Designing a minibinder against a Streptomyces ATP/GTP-binding protein

The target was an ATP/GTP-binding protein from Streptomyces.

Target sequence: MEVVAQRAVERLELAEPVIRTSPDEDFVQVVHVPTWIWVESETWDPVSVSASAGGVEVTATARPRKAVWSMGEGGRVVCRGPGTPYSRAYGPGEPSPDCGYTYRRASLSEPGRAYRVSVQVTWDVQWQGAGRSGDVPGLVMEASRDLVVDEVQAVVRR

Starting binder sequence: RRLVLVMSKKGKGGKEKALKKLEELAEEVEDEEQWQQFWTAMAILEMLETVDAEKADLEEFLKQLKKKR

In silico complex, binder last:
Amino acid sequence: MEVVAQRAVERLELAEPVIRTSPDEDFVQVVHVPTWIWVESETWDPVSVSASAGGVEVTATARPRKAVWSMGEGGRVVCRGPGTPYSRAYGPGEPSPDCGYTYRRASLSEPGRAYRVSVQVTWDVQWQGAGRSGDVPGLVMEASRDLVVDEVQAVVRR
Amino acid sequence: RRLVLVMSKKGKGGKEKALKKLEELAEEVEDEEQWQQFWTAMAILEMLETVDAEKADLEEFLKQLKKKR
Repeated sequence: MEVVAQRAVERLELAEPVIRTSPDEDFVQVVHVPTWIWVESETWDPVSVSASAGGVEVTATARPRKAVWSMGEGGRVVCRGPGTPYSRAYGPGEPSPDCGYTYRRASLSEPGRAYRVSVQVTWDVQWQGAGRSGDVPGLVMEASRDLVVDEVQAVVRR
Repeated sequence: RRLVLVMSKKGKGGKEKALKKLEELAEEVEDEEQWQQFWTAMAILEMLETVDAEKADLEEFLKQLKKKR
């Protein structure tokens, strides 16, 4: 039983999260302007796989539980879901309803003049089969991306 | 690096005027990614107390929001 469950868990192939932001990677982020963060919804789908031996079949299912973001300036964000994709339905300067961060410093002094932003997605794993079930300590999938953050200087025309 | 927004000294109702100019510039844009720079510029203007800006200066600011390369 436990060997078959272990094989099922080992066969899980969890998606690497795909980081999305608003403004996206073609644009700079701006100090004091809320940045939206989310992962592509396809990388937040539950995954199931089965293994069998000796007439016993066990199914392992992994479900994403949370995303912990490191924003590069020491700020961290814990999101209970993938985040909300930005769209024009939201107003200018509106913060994300569920997953966002507002930078306080430009990234000029960082390596590559950008913050390294990373996300760690924790997946809860359960297995069941032959009238038995169990939990496995959460698996973590990670991705990172660089974000350039600038600040604005306002100058009056003479 | 620092983004530079050039403002006009004619500040009567200036923020609303600058926002309207940005909206006019945005009306020609179909690409969702290009809309992000307009929304970012509008957010910056909303944070300022009083500001007006000429269209040319707003266009230059919008260019700055895009990463080089």

All structures and effects on binding described here were computed predictions, not laboratory measurements.

Round 1 tested W39E in the binder's second helix, where Trp39 lay against target Tyr86 and Pro92 and hydrogen-bonded to Tyr86 and the Tyr90 backbone. Predicted affinity decreased sharply. The binder could no longer be placed reliably, probably because a small, charged glutamate could not replace a broad ring that both covered hydrophobic surface and donated a hydrogen bond.

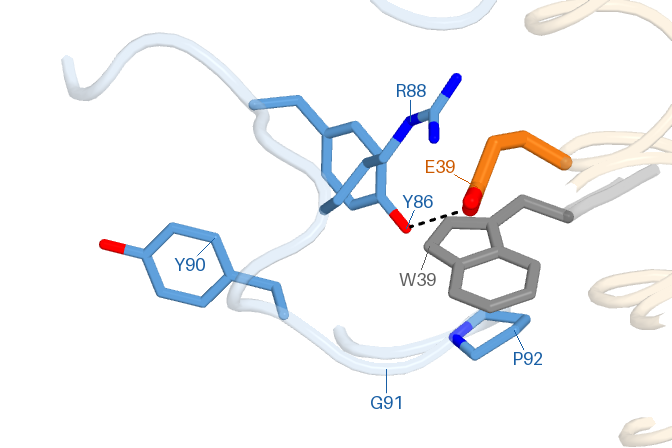
W39E near target Tyr86, Tyr90 and Pro92, with the old side chain gray, the new one orange and target residues blue. In every panel, a dashed line is a polar contact in that particular model; some don't hold up in repeat predictions, and the text doesn't count them.

Round 2 made L65F in the third helix, where Leu65 shared a backbone hydrogen bond with target Val28. Predicted binding was much weaker. Phe65 touched Val28, but that bond disappeared, as did contacts from binder Lys66 to target Phe27 and binder Lys67 to target Glu25. The larger ring may have displaced the binder's tail.

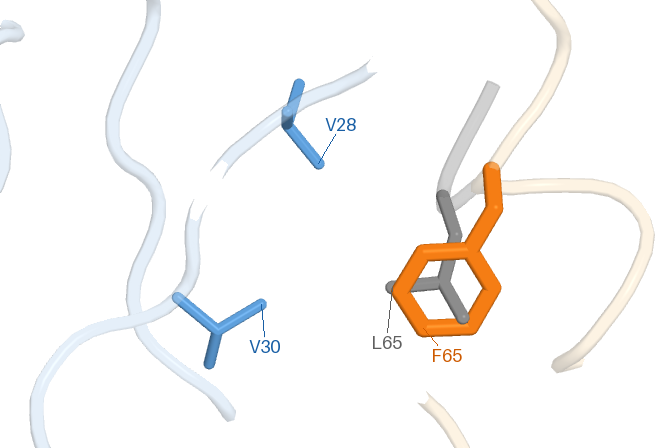
L65F beside target Val28 and Val30.

In round 3, T40H replaced a second-helix threonine that rested on target Val30. The mutation was predicted to boost binding and entered the parent sequence. His40 kept the Val30 contact, reached target Pro23 and hydrogen-bonded to the target's Val28 backbone. Its ring seemed to fill more space while offering a polar nitrogen where the backbone could use one.

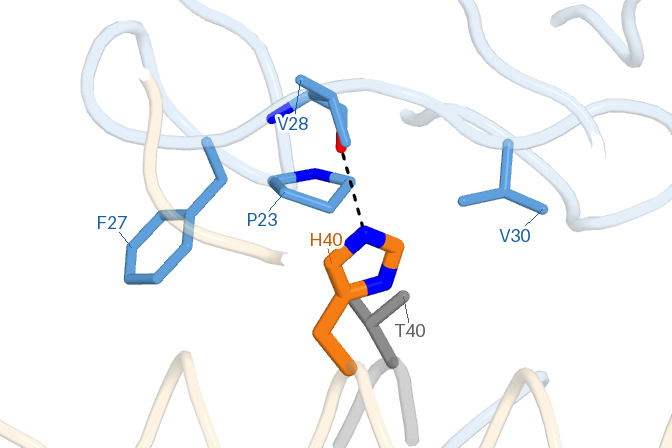
T40H among target Pro23, Val28 and Val30.

Round 4 tried Q37L on the same helix, where Gln37 leaned against target Phe27. Predicted affinity was essentially unchanged, and the parent sequence kept glutamine. Leu37 also met Phe27, suggesting that either side chain supplied enough carbon surface for the ring.

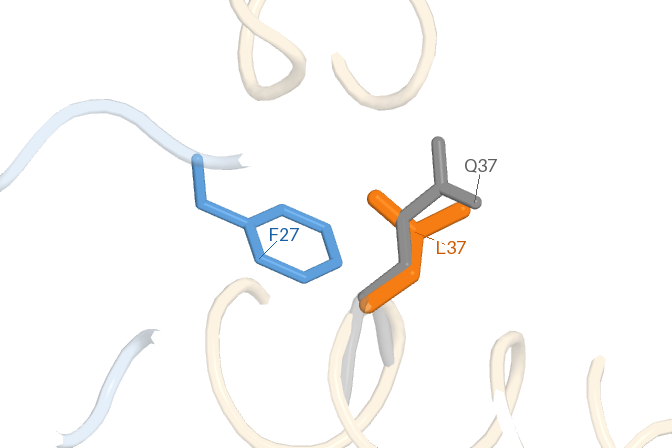
Q37L beside target Phe27.

Round 5 introduced Q36E next door. Binder Gln36 touched target Asp24 and Phe27, hydrogen-bonding to both the backbone and side chain of Asp24. Predicted binding was weaker. Glu36 retained the backbone bond but lost the other, and its negative charge probably repelled the aspartate.

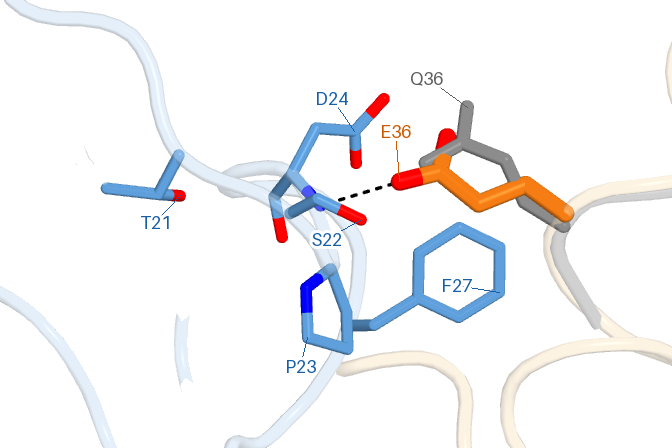
Q36E near target Asp24 and Phe27.

In round 6, H40M replaced the histidine spanning target Pro23, Val28 and Val30. Predicted affinity decreased greatly. No reliable binding arrangement emerged, perhaps because flexible methionine offered neither a ring nor a side-chain hydrogen-bond donor.

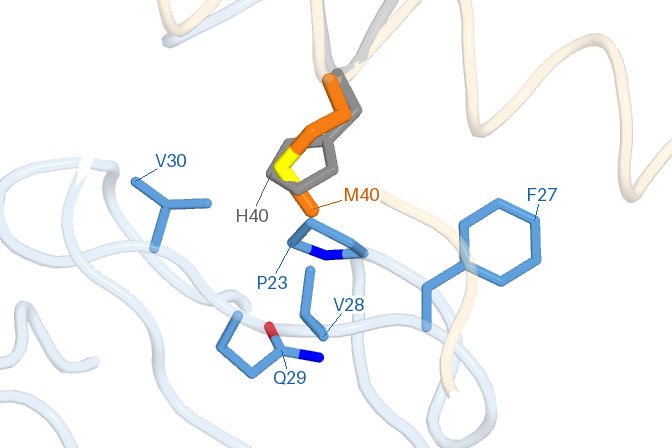
H40M with target Pro23, Val28 and Val30.

Round 7 tested F61L in the third helix, where Phe61 sat against target Val152. This was predicted to diminish binding substantially. Leu61 made no lasting target contact, and binder Leu48 also lost Val152. Leucine was apparently too small to hold this hydrophobic cluster together.

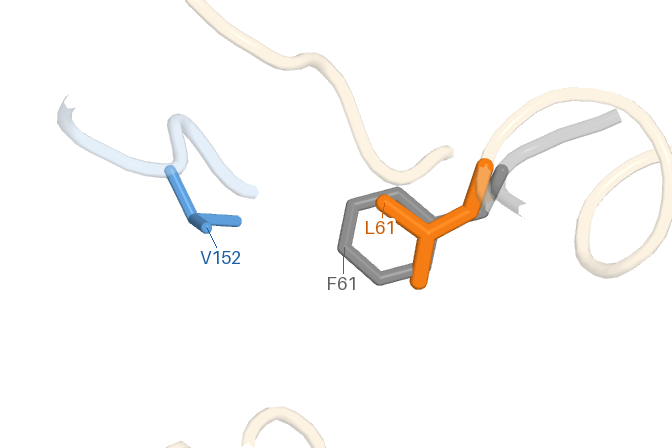
F61L beside target Val152.

Round 8 made M47L in the second helix, where Met47 contacted target His32 and Val33. Predicted binding was far weaker. Leu47 still touched both, so the local contacts did not explain the drop. Branching may have shifted the helix: binder Phe61 lost target Val152, while binder Val29 and Glu30 gained backbone hydrogen bonds to target Arg88.

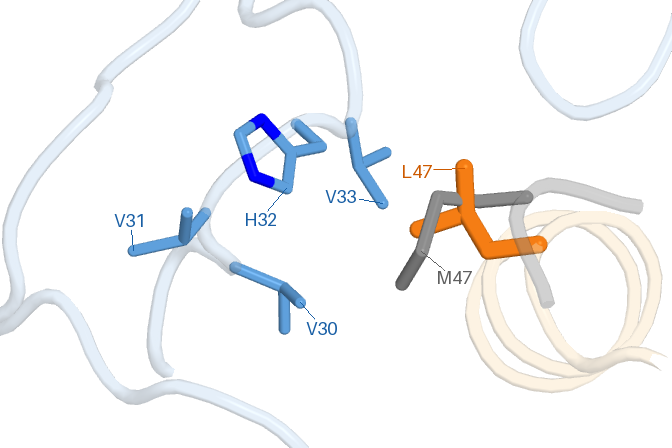
M47L against target His32 and Val33.

In round 9, K10L changed a loop lysine that only grazed target Val156. Predicted affinity decreased. Leu10 had no consistent partner on the target, and the contacts offered no clear explanation.

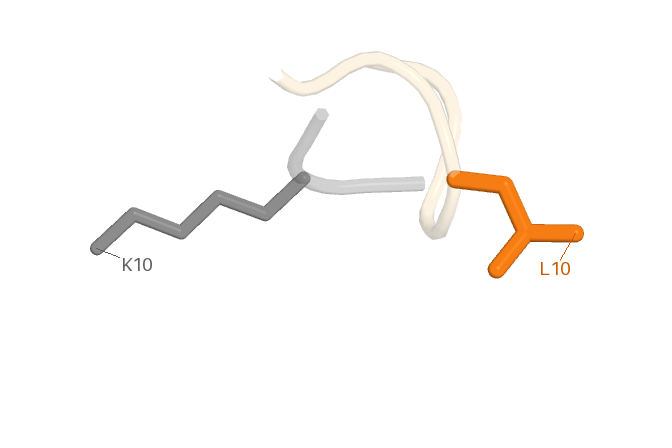
K10L, with the old binder overlaid on the new pose and no target residue close enough to draw.

Round 10 placed L3A in the binder's strand. Leu3 nestled against target Val28, Asp150 and Val152, while its backbone paired with target Glu151 and Gln153. The mutation was predicted to diminish binding. Ala3 preserved the pairing but lost the side-chain contacts, suggesting that leucine's hydrophobic bulk added something backbone hydrogen bonds alone could not.

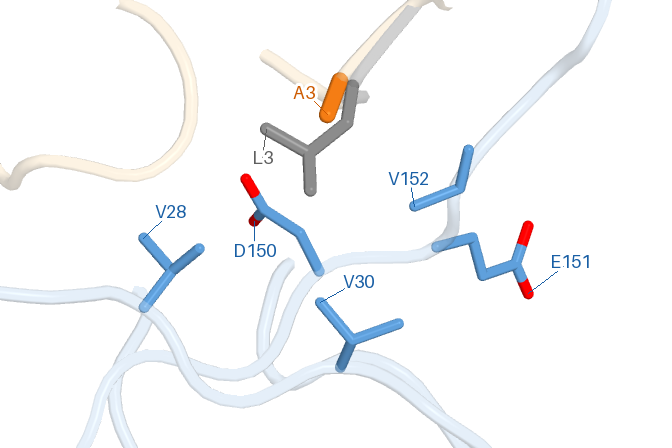
L3A near target Val28, Asp150 and Val152.

Round 11 combined L3Y+M42T, changing that same leucine and second-helix Met42, which touched target Pro92. Predicted binding was much weaker. Thr42 still met Pro92, but Tyr3 only brushed the target strand and lost its backbone pairing. Binder Leu5 also lost its bond to target Gln153. Bulky tyrosine may have pried the strands apart, although neither mutation was tested alone.

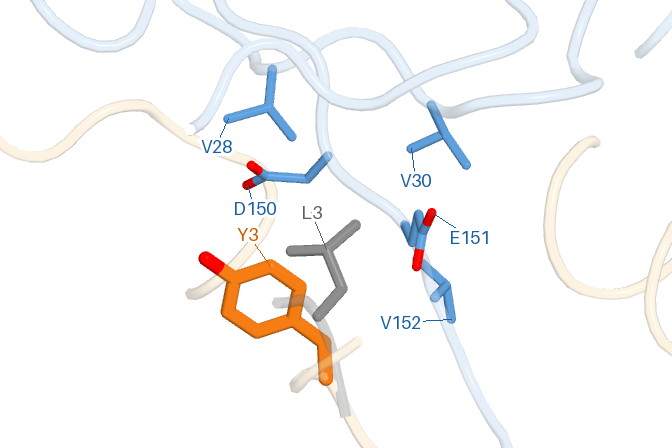
L3Y with target Asp150, Glu151 and Val152.

Round 12 tried K10W at the loop lysine that skimmed target Val156. A large decrease in predicted affinity followed. Trp10 found no stable contact, and the salt bridge from binder Asp57 to target Arg157 disappeared. As with leucine, a hydrophobic group may have suited this loop poorly, though the cause remained uncertain.

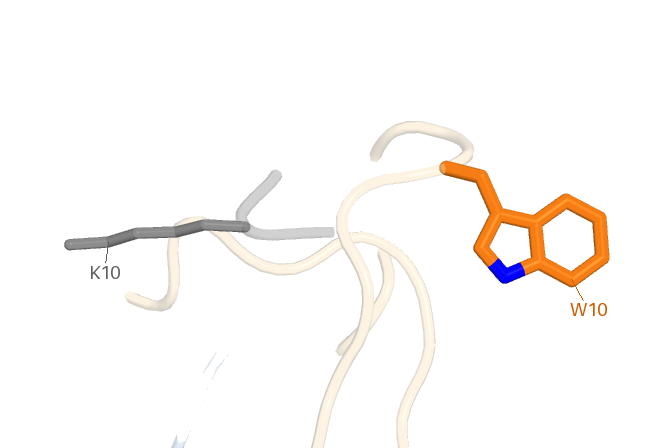
K10W, with the old binder overlaid on the new pose and no target residue within drawing range.

In round 13, I44Y replaced a second-helix isoleucine lying against target Val30. Predicted affinity decreased steeply. The complex had no dependable arrangement, plausibly because the long, hydroxyl-tipped ring did not fit among the target's valines.

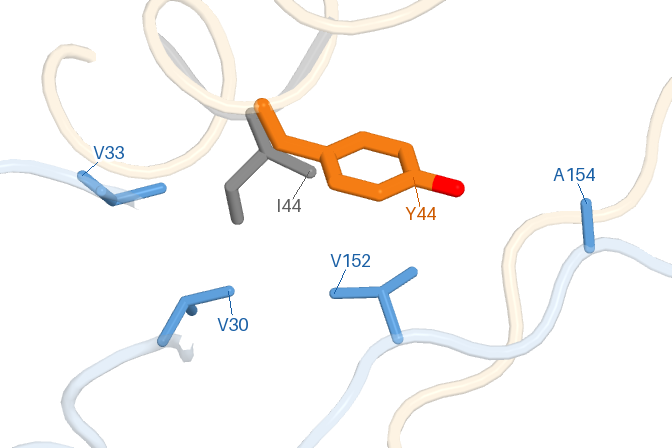
I44Y among target Val30, Val33, Val152 and Ala154.

Round 14 paired L3E+K67R. Leu3 joined the target strand around Val152, while Lys67, in the binder's tail, bonded to the backbones of target Glu25 and Asp26 and touched Phe27, Val28 and Val148. Together the mutations were predicted to diminish binding greatly. Arg67 kept most contacts, trading the Glu25 bond for one to target Asp146. Glu3 lost its strand pairing and met target Val155 instead. Repulsion from target Asp150 and Glu151 was a plausible cause, but the two mutations' effects could not be separated.

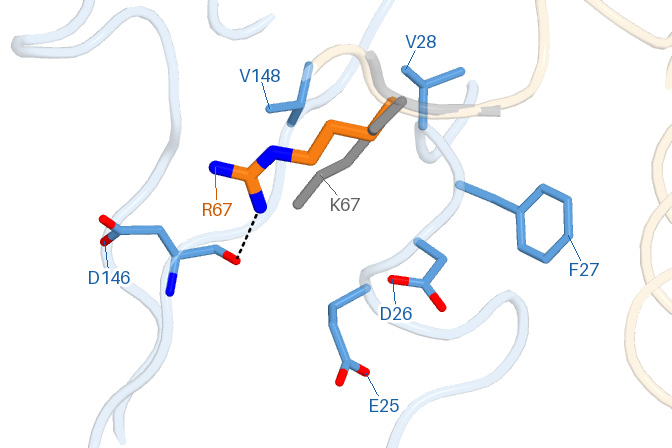
K67R near target Glu25, Asp26, Phe27 and Asp146.

Round 15 tested V29S+L48F at two loop positions. Binder Val29 had no regular target contact, whereas Leu48 touched target Val152. Predicted binding was stronger, and both mutations joined the parent sequence. Ser29 lightly brushed target Arg88, Phe48 covered both Val152 and target Ala154, and binder Arg1 gained a salt bridge to target Asp150. The ring may have filled the hydrophobic patch more completely, but neither mutation could be credited individually.

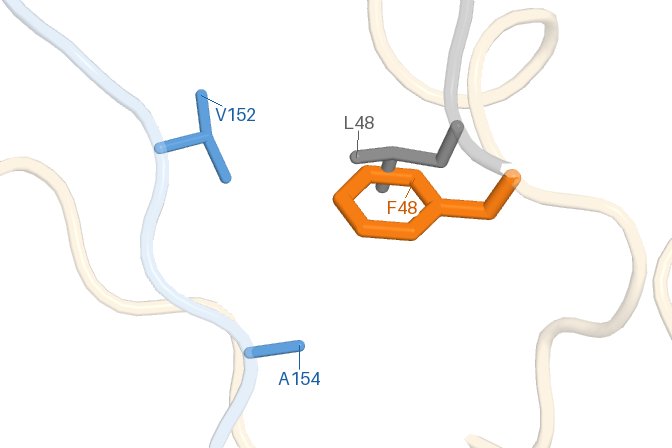
L48F beside target Val152 and Ala154.

Round 16 introduced V6E+H40K. Val6, in the binder's strand, lay along target Arg157, and His40 contacted target Pro23, Val28 and Val30. Predicted affinity decreased markedly. Glu6 formed a salt bridge with Arg157, while Lys40 lay against target Ser22, Pro23 and Tyr86, giving up Val30 and the Val28 hydrogen bond. Losing histidine's fit may have outweighed the new charge pair, consistent with H40M, although V6E was never tested separately.

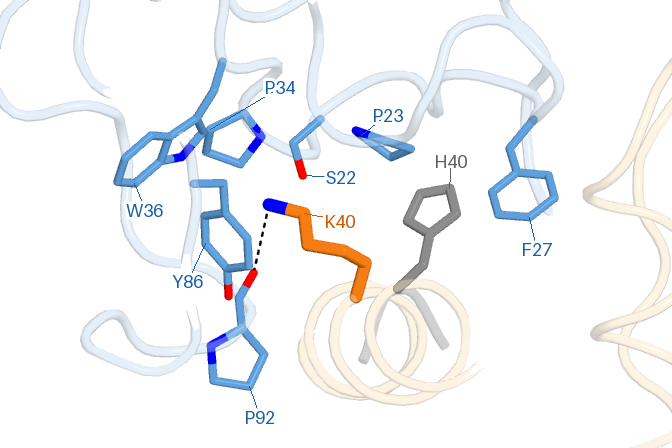
H40K near target Ser22, Pro23 and Tyr86.

The best design came from round 15 and carried V29S+T40H+L48F. Its interface was confidently modelled, and its predicted binding was far stronger than that of the starting design.

Final binder sequence: RRLVLVMSKKGKGGKEKALKKLEELAEESEDEEQWQQFWHAMAILEMFETVDAEKADLEEFLKQLKKKR

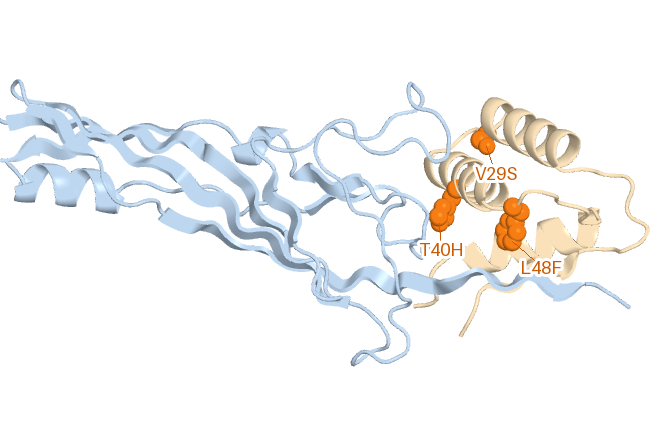
The final complex, with the target pale blue, the binder pale orange and the V29S+T40H+L48F side chains as orange spheres.

Against this target, the predictions favored a binder strand paired with the target backbone from Glu151 to Arg157, with leucine at binder position 3. On the second helix, they favored side chains combining close contact with hydrogen bonding: Trp39 at target Tyr86 and Pro92, His40 at the target's Val28 backbone, and neutral Gln36 beside target Asp24. The target's hydrophobic surface around Val30, Val33, Val152 and Ala154 was best matched by aliphatic Ile44, unbranched Met47 and aromatic Phe61 on the binder, plus Phe48, which was tested only alongside Ser29. Binder position 37 accepted glutamine or leucine.

The predictions argued against acidic side chains at binder positions 36 and 39, smaller ones at 3 and 61, the bulky rings tried at 44 and 65, and hydrophobic replacements for Lys10. They also argued against assuming that a conservative swap such as M47L would be harmless.